Biochemist: What surface does this nanobody cover on its target, the bacterial small ribosomal subunit protein bS6? Here are the sequences.

Target: MRNYEIMFIVRPTLGEDEVKKVVKDFSDIITKNGGKVTKEENMGQRELAYEIKDFKSGYYFVFEVEAKDNKAIKEFDRLALINNDIVRHLITKVEE

Starting nanobody: QVQLVESGGGLVQAGGSLRLSCAASGSISSFHEMGWYRQAPGKQRELVAVITSYGSTYYADSVEGRSTISSDNAKNTVYLQLSSLKPEDTAVYYCNAMVADDGKKFGFDEYWGQGTQVTVSS

Computed backbone of the complex, before any changes:
């Protein structure tokens, strides 16, 4: 089993229900592709370290993910990269 | 501190090809994303292509179908192959990298190269 930590930032202009849908959609991407979201943290709205494409803040979320391979992670990575509601994402493999 | 060194720019005739290289140096242990941006005179810097550490790629519409981004992860080097070059591809091409911020669990640092000039003659 492999463990991953995914941080992603949702653009700050979305309403609360829209943010919840984005988070659910990306959680579903993990589960549809053989992963399991073992923990979800809402880190709240935070300022970015620097302005990213007209945004100076965003809603930060963290998923802890368990999977047998990297299929779910690669699909998350692909879709987050092209999604206009995702300001940034980082995927870290947890080695311990 | 990561340093990015671009190479491979130059003068080329329309229809030609170039391969740009970007080597990351310094204390980078891994990158999360590397890519290429370009800036033509009088225009804003625009994304050209991106590759992530998990192998996802994205290409701007203006270069889709005539560019390939690839990486050599062992060397922390990213390549951009451009073909069928057009005069409108004339720009300074910048390498970009995003790496985990060693000082913060949920932060990242962004680094830019100095740029390499690509000039496409008609």

Structural biologist: It covers a helix bearing I73, D77 and L81, and the neighbouring strands bearing M43, V62, R88 and L90. CDR2 meets the helix, while CDR3 lies across the strands and reaches the target's loop residue Y50. Numbering is sequential along each chain, not by an antibody scheme. Every structure and binding outcome here is a computed prediction, not an assay measurement.

Biochemist: The starting nanobody is our working design. Does T to V at position 52 favour complex formation?

Structural biologist: It is strongly disfavoured in the prediction. The binder's T52, in CDR2, hydrogen bonds to target D77 and touches L81. Valine has a similar shape but no hydroxyl, and no reliable complex emerges, so that bond probably matters.

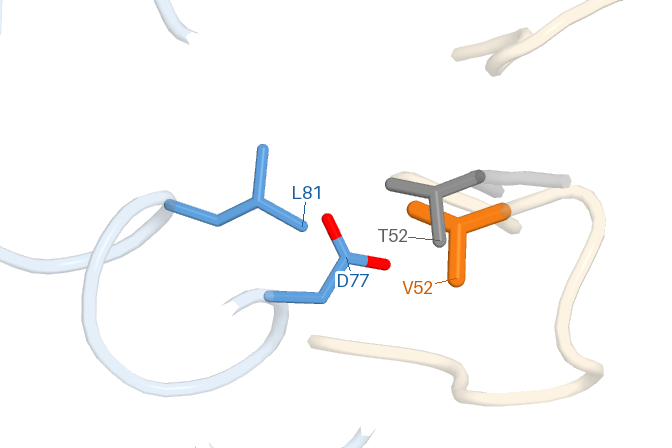
T to V at position 52 beside target D77 and L81, with the old side chain gray, the new one orange and target residues blue. Only one of the repeated predictions is pictured each time, with dashes for its possible hydrogen bonds; only those that persist from model to model count as bonds in the text.

Biochemist: How would you characterise Y to F at position 58, F to N at 106 and F to S at 108?

Structural biologist: Impaired predicted binding, with no dependable pose. The binder's Y58 rests against target L81 and I82, while in CDR3 its F106 covers target M43 and V62, and its F108 meets target Y50, I52 and R88. Replacing two rings with small polar groups may sacrifice hydrophobic contact, but no mutation is isolated.

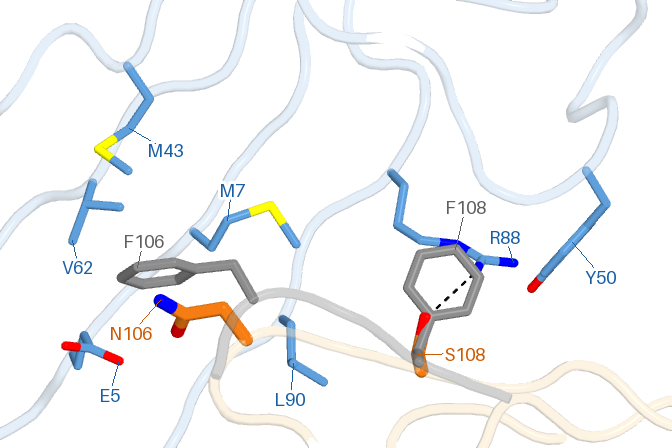
F to N at position 106 and F to S at 108, near target M43, Y50, V62 and R88.

Biochemist: What happens to affinity with Y to T at position 54 and S to Y at 56?

Structural biologist: Predicted affinity falls sharply, and the placement becomes uncertain. In CDR2, Y54 lies against target I73, D77 and I91, and S56 hydrogen bonds to target D77 and the R78 backbone. Losing the first ring or crowding the second site could each be responsible.

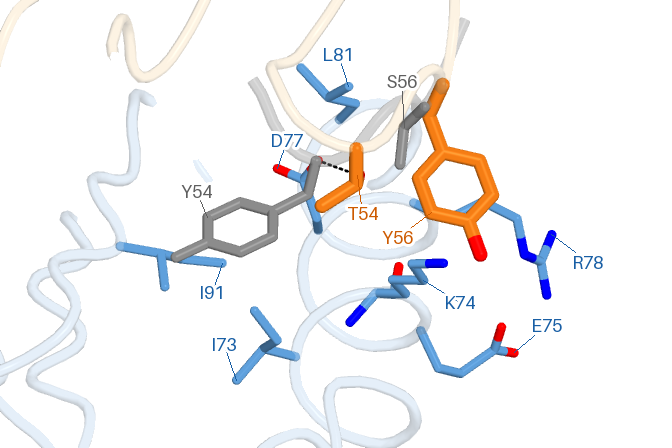
Y to T at position 54 and S to Y at 56, near target I73, D77, R78 and I91.

Biochemist: Rate V to I at position 50, G to L at 55 and S to D at 56.

Structural biologist: Very harmful, most likely; no convincing complex is predicted. The binder's V50 touches target L81, and its G55 only grazes D77. Both gain bulk, while the new aspartate could repel target D77.

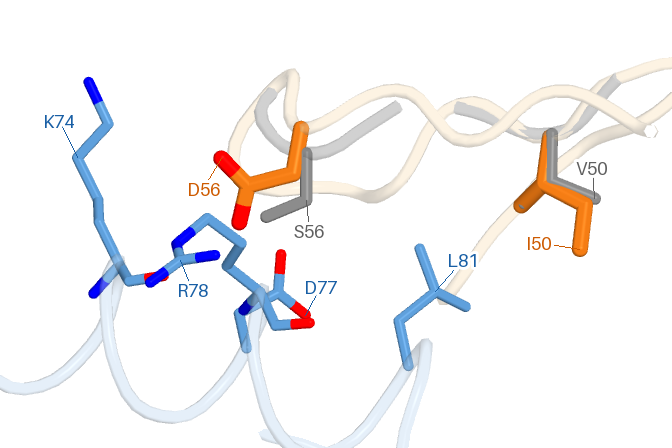
V to I at position 50 and S to D at 56, overlaid on the earlier pose near target D77, R78 and L81.

Biochemist: Is the complex favoured by T to I at position 52?

Structural biologist: Heavily disfavoured, the model says, and without a settled pose. Like valine, isoleucine cannot hydrogen bond to target D77, and extra hydrocarbon near L81 apparently fails to compensate.

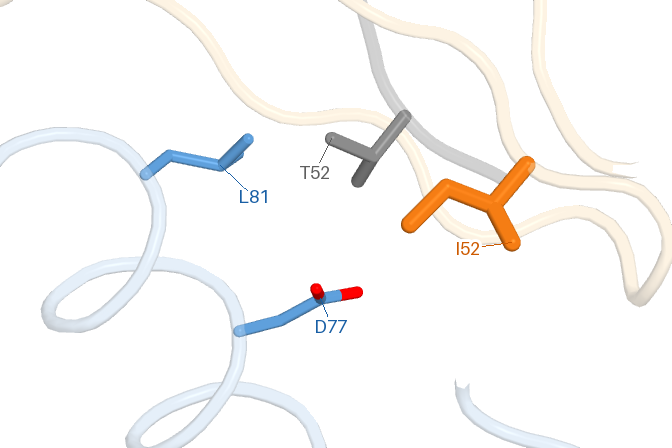
T to I at position 52, beside target D77 and L81.

Biochemist: Characterise Y to R at position 54 with E to D at 110.

Structural biologist: Binding is predicted to be impaired. The binder loses its ring against target I73 and I91, and shortens the CDR3 acid that pairs with target R88 and Y50. With no trustworthy pose, I cannot apportion the loss.

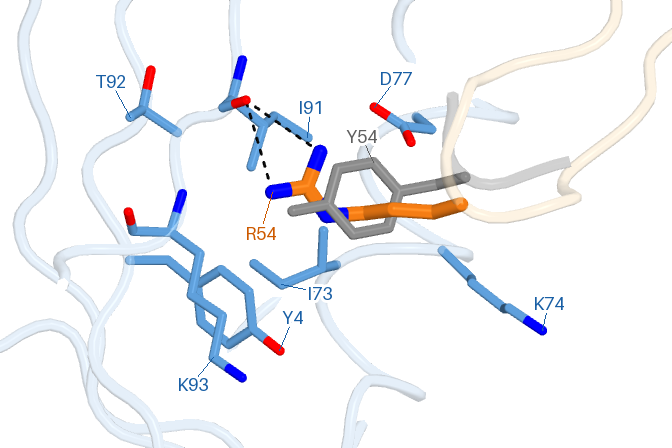
Y to R at position 54, near target I73, K74, D77 and I91.

Biochemist: What does Y to K at position 54 do to affinity?

Structural biologist: Computed affinity drops steeply, and the binder finds no clear position. Lysine might pair with target D77, but is presumably a poor substitute for a ring against I73 and I91.

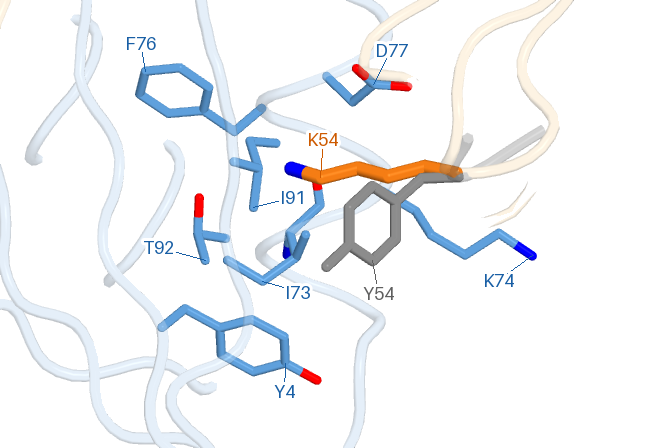
Y to K at position 54, overlaid on the earlier pose near target I73, D77 and I91.

Biochemist: How do you rate S to Y at position 56 alone?

Structural biologist: Very harmful, by prediction, with the docking unresolved. Serine holds its hydroxyl close to target D77 and R78. Tyrosine carries one much farther out, on a ring that probably disturbs this close fit.

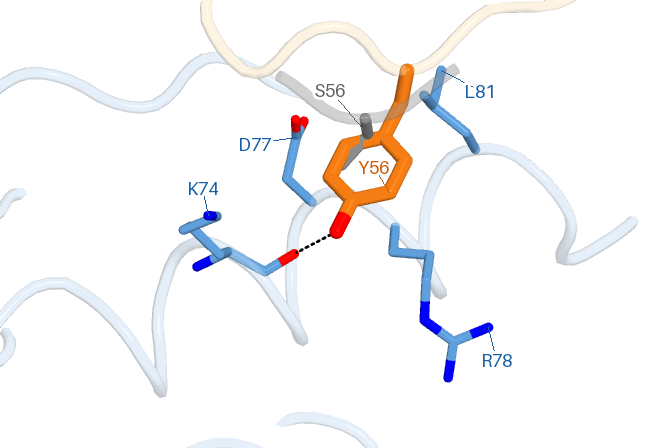
S to Y at position 56, near target K74, D77 and R78.

Biochemist: Is formation favoured or disfavoured by F to H at position 106?

Structural biologist: Neither; it is predicted to be about the same. Histidine keeps target M43 but loses V62, and the binder's F108 trades target Y50 for M7. A more polar ring seems tolerated, but the working design stays.

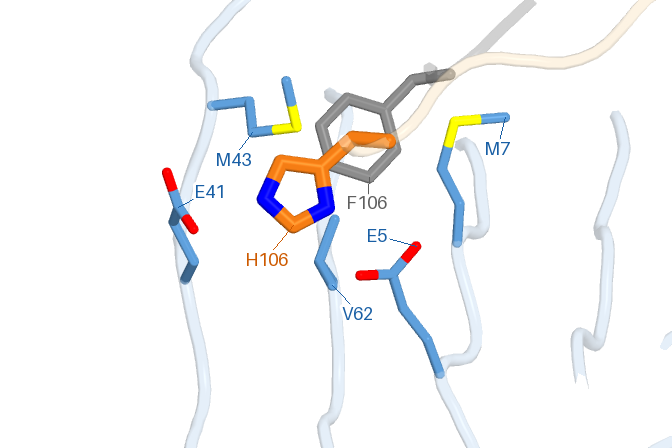
F to H at position 106, near target M7, M43 and V62.

Biochemist: Characterise Y to K at position 54, S to K at 56 and F to L at 106.

Structural biologist: Severely impaired predicted binding, and no credible pose. The binder's K54 is damaging even alone, so this mutant says little about lysine beside target R78 or leucine against M43 and V62.

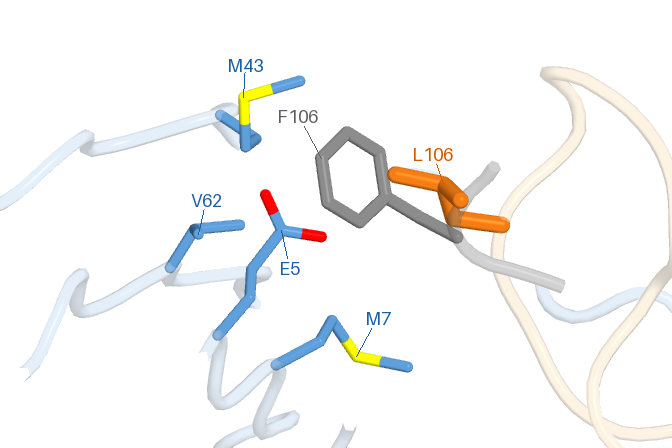
F to L at position 106, overlaid on the earlier pose near target M43 and V62.

Biochemist: What happens to affinity with E to D at position 110 alone?

Structural biologist: Predicted affinity rises, and this becomes the working design. Aspartate keeps the salt bridge to target R88 and the hydrogen bond to Y50. The binder's N96 now bonds to R88 and its W112 touches Y50, although its F108 leaves target Y50 and I52 for M7, and its S56 loses some contact with R78. The shorter acid may let the neighbours settle closer. It also suggests that arginine caused the loss when the two were combined.

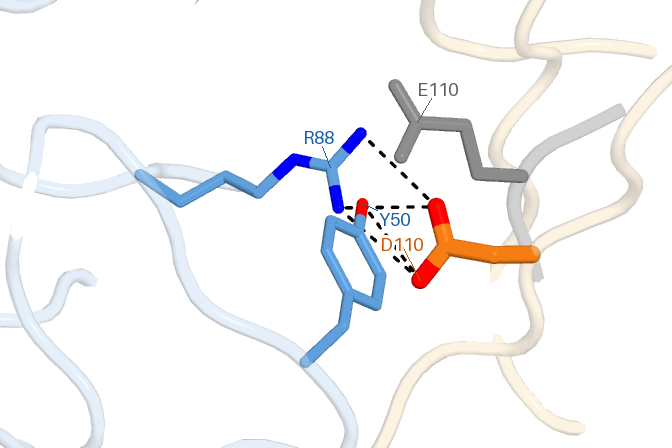
E to D at position 110, beside target Y50 and R88.

Biochemist: Rate E to N at position 33, S to R at 56 and A to V at 100.

Structural biologist: Very harmful, most likely, with no reliable modelled arrangement. The binder gives up the salt bridge from E33, in CDR1, to target R88 and the serine bond to D77, and adds bulk against L90. Any could contribute.

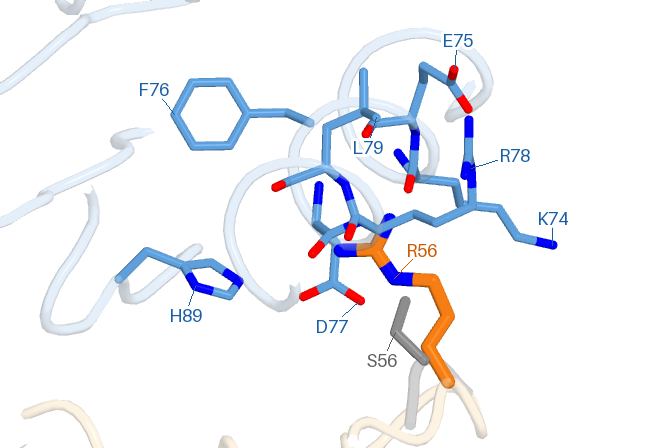
S to R at position 56, overlaid on the earlier pose near target K74, D77 and R78.

Biochemist: Do T to V at position 52, Y to R at 54 and F to A at 106 favour the complex?

Structural biologist: They strongly disfavour it in the model, leaving the pose undetermined. A hydroxyl for target D77 goes, as do the rings against I73 and M43. The valine alone could account for that.

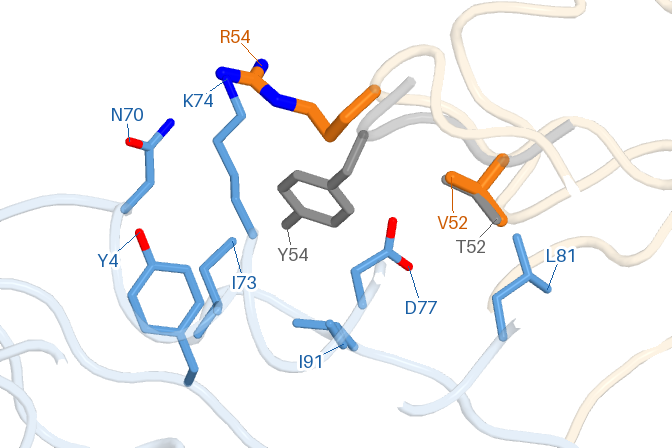
T to V at position 52 and Y to R at 54, overlaid on the earlier pose near target I73, D77 and L81.

Biochemist: Characterise H to N at position 32, Y to D at 58 and F to Y at 106.

Structural biologist: Improved predicted binding, so all three join the working design. The binder's Y106 adds target M7 to M43 and V62, and its D58 touches I82 as well as L81. Its F108 moves from M7 back to target Y50 and I52. Yet N32, in CDR1, keeps only L90, losing H89 and I91, and the binder's E33 and N96 release R88. These mixed changes don't clearly explain the gain or single out a mutation.

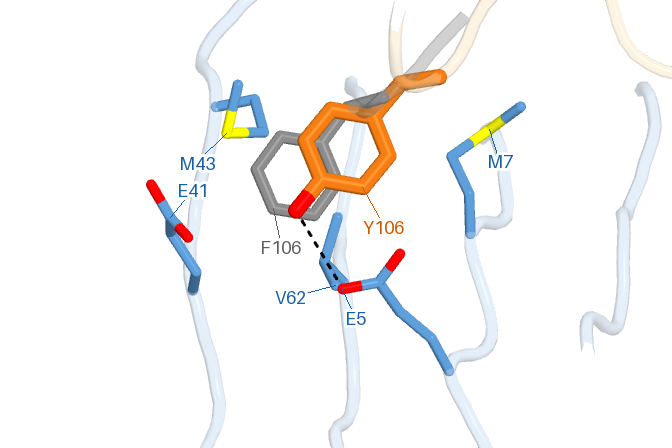
F to Y at position 106, near target E5, M7, M43 and V62.

Biochemist: How does affinity respond to Y to F at position 54?

Structural biologist: Predicted affinity holds roughly steady, and we keep tyrosine. Phenylalanine loses target K74 but retains I73, D77 and I91, suggesting that the ring matters more than its hydroxyl.

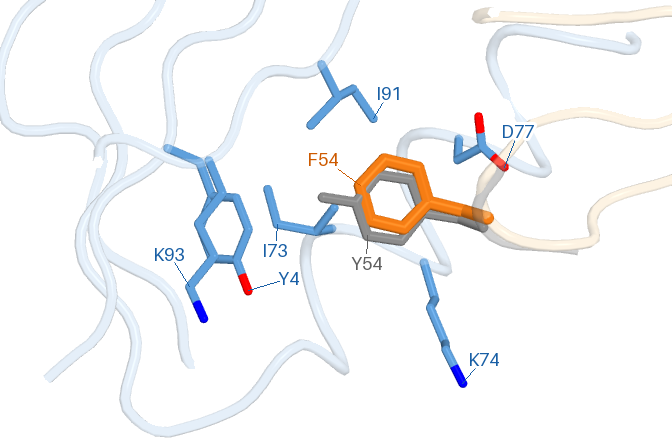
Y to F at position 54, near target I73, K74, D77 and I91.

Biochemist: Rate T to S at position 52, S to G at 56 and Y to R at 106.

Structural biologist: Harmful, according to the prediction. The binder's S52 still bonds to target D77 but loses L81, and its G56 holds D77 through the backbone while losing R78. Its R106 leaves target M7 and forms salt bridges with E5 and E41, which apparently don't offset the losses.

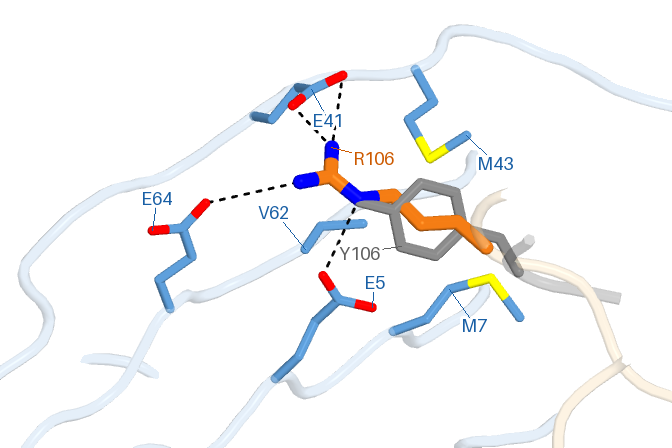
Y to R at position 106, near target E5, E41, M43 and V62.

Biochemist: Is formation favoured by S to Y at position 56, D to V at 58 and Y to H at 106?

Structural biologist: Disfavoured, as modelled. This time the binder's Y56 bonds to target D77, but its T52 loses both D77 and L81, and its E33 comes close to D77, acid against acid. Its V58 touches target R78 and L81, and its H106 bonds to E5. The bulky tyrosine may displace the threonine, though its effect isn't isolated here.

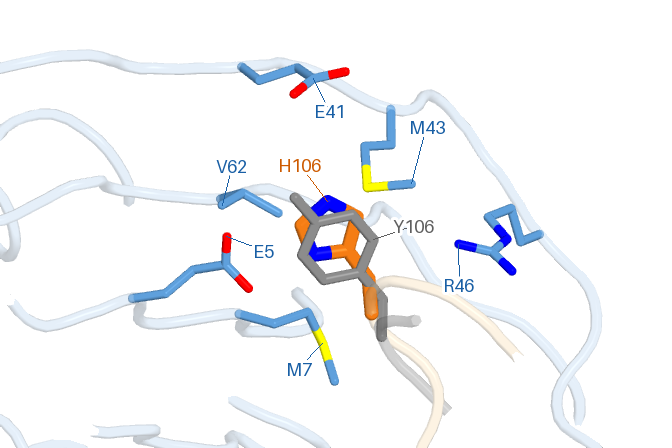
Y to H at position 106, near target E5, M43 and V62.

Biochemist: Characterise S to G at position 56 with Y to F at 106.

Structural biologist: Impaired binding is expected. Glycine again keeps only a backbone bond to target D77 and loses R78. Phenylalanine retains target M7, M43 and V62 and adds R46 and Y60, so I suspect the missing serine, though tyrosine's hydroxyl may count too.

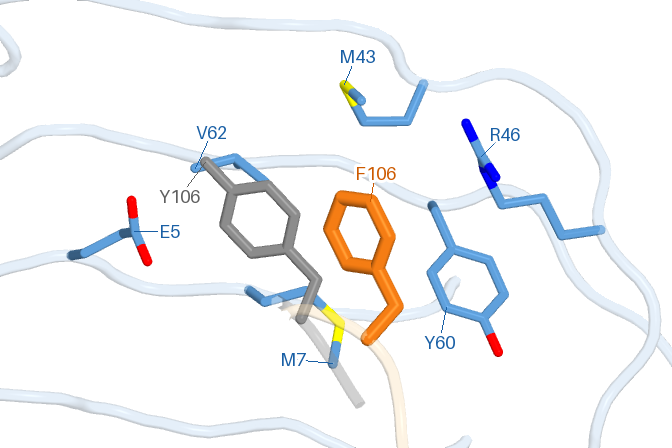
Y to F at position 106, near target M7, M43, R46, Y60 and V62.

Biochemist: What happens to affinity with M to V at position 98 and A to P at 100?

Structural biologist: Predicted affinity rises, and both CDR3 mutations are kept. The binder's V98 retains target R88 but loses L90, while its P100 sits against L90, which alanine only brushes. Its N32 gains a bond to the target's H89 backbone, and its F108 again trades target Y50 and I52 for M7. Both new residues restrict the backbone and may steady the loop, but their effects can't be separated.

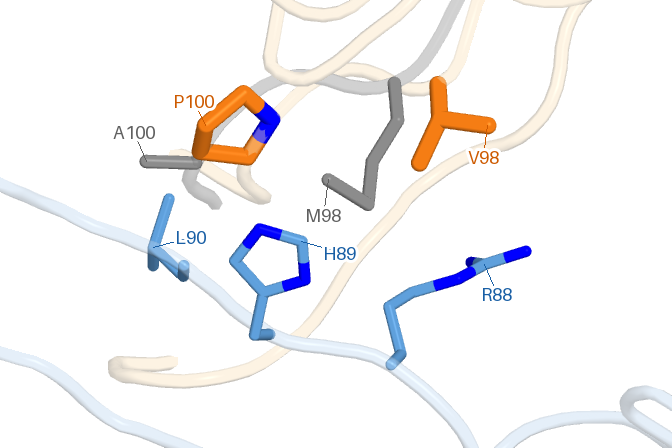
M to V at position 98 and A to P at 100, beside target R88, H89 and L90.

Biochemist: Which design is best overall?

Structural biologist: That mutant, with a confidently modelled interface and far better predicted binding than the start. It carries N32, D58, V98, P100, Y106 and D110.

Final nanobody: QVQLVESGGGLVQAGGSLRLSCAASGSISSFNEMGWYRQAPGKQRELVAVITSYGSTDYADSVEGRSTISSDNAKNTVYLQLSSLKPEDTAVYYCNAVVPDDGKKYGFDDYWGQGTQVTVSS

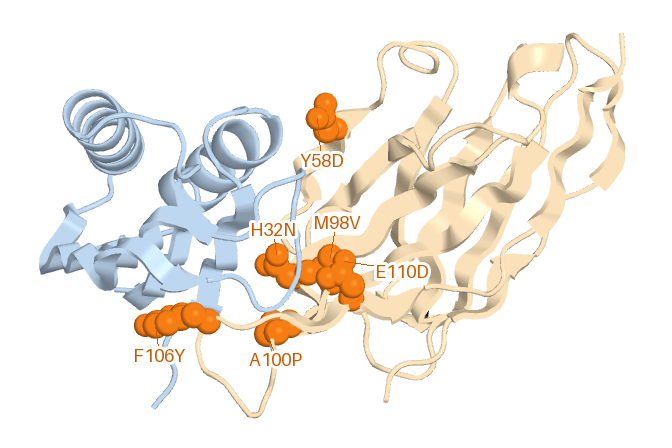
The whole final complex, with the target pale blue, the binder pale orange and side chains that differ from the start as orange spheres.

Biochemist: So what does this target want from a binder?

Structural biologist: At the helix, the predictions favour small hydroxyl side chains around target D77, namely the binder's T52 and S56, and an aromatic ring at binder position 54 against target I73 and I91. They disfavour valine or isoleucine at 52, lysine and probably arginine at 54, and bulk or probably glycine at 56.

Across the strands, they favour a short acid at binder position 110 for target R88 and Y50. Rings at 106 and 108 cover the hydrophobic patch of target M7, M43, V62 and L90, and are probably best kept, while the binder's Y106 and K105 also engage target E5. The binder's V98 and P100 are favoured as a pair, and N32, D58 and Y106 as a group. Avoid trading the CDR2 contacts for new ones elsewhere: in these predictions, extra salt bridges or hydrophobic contacts don't make up for a looser hold on the helix.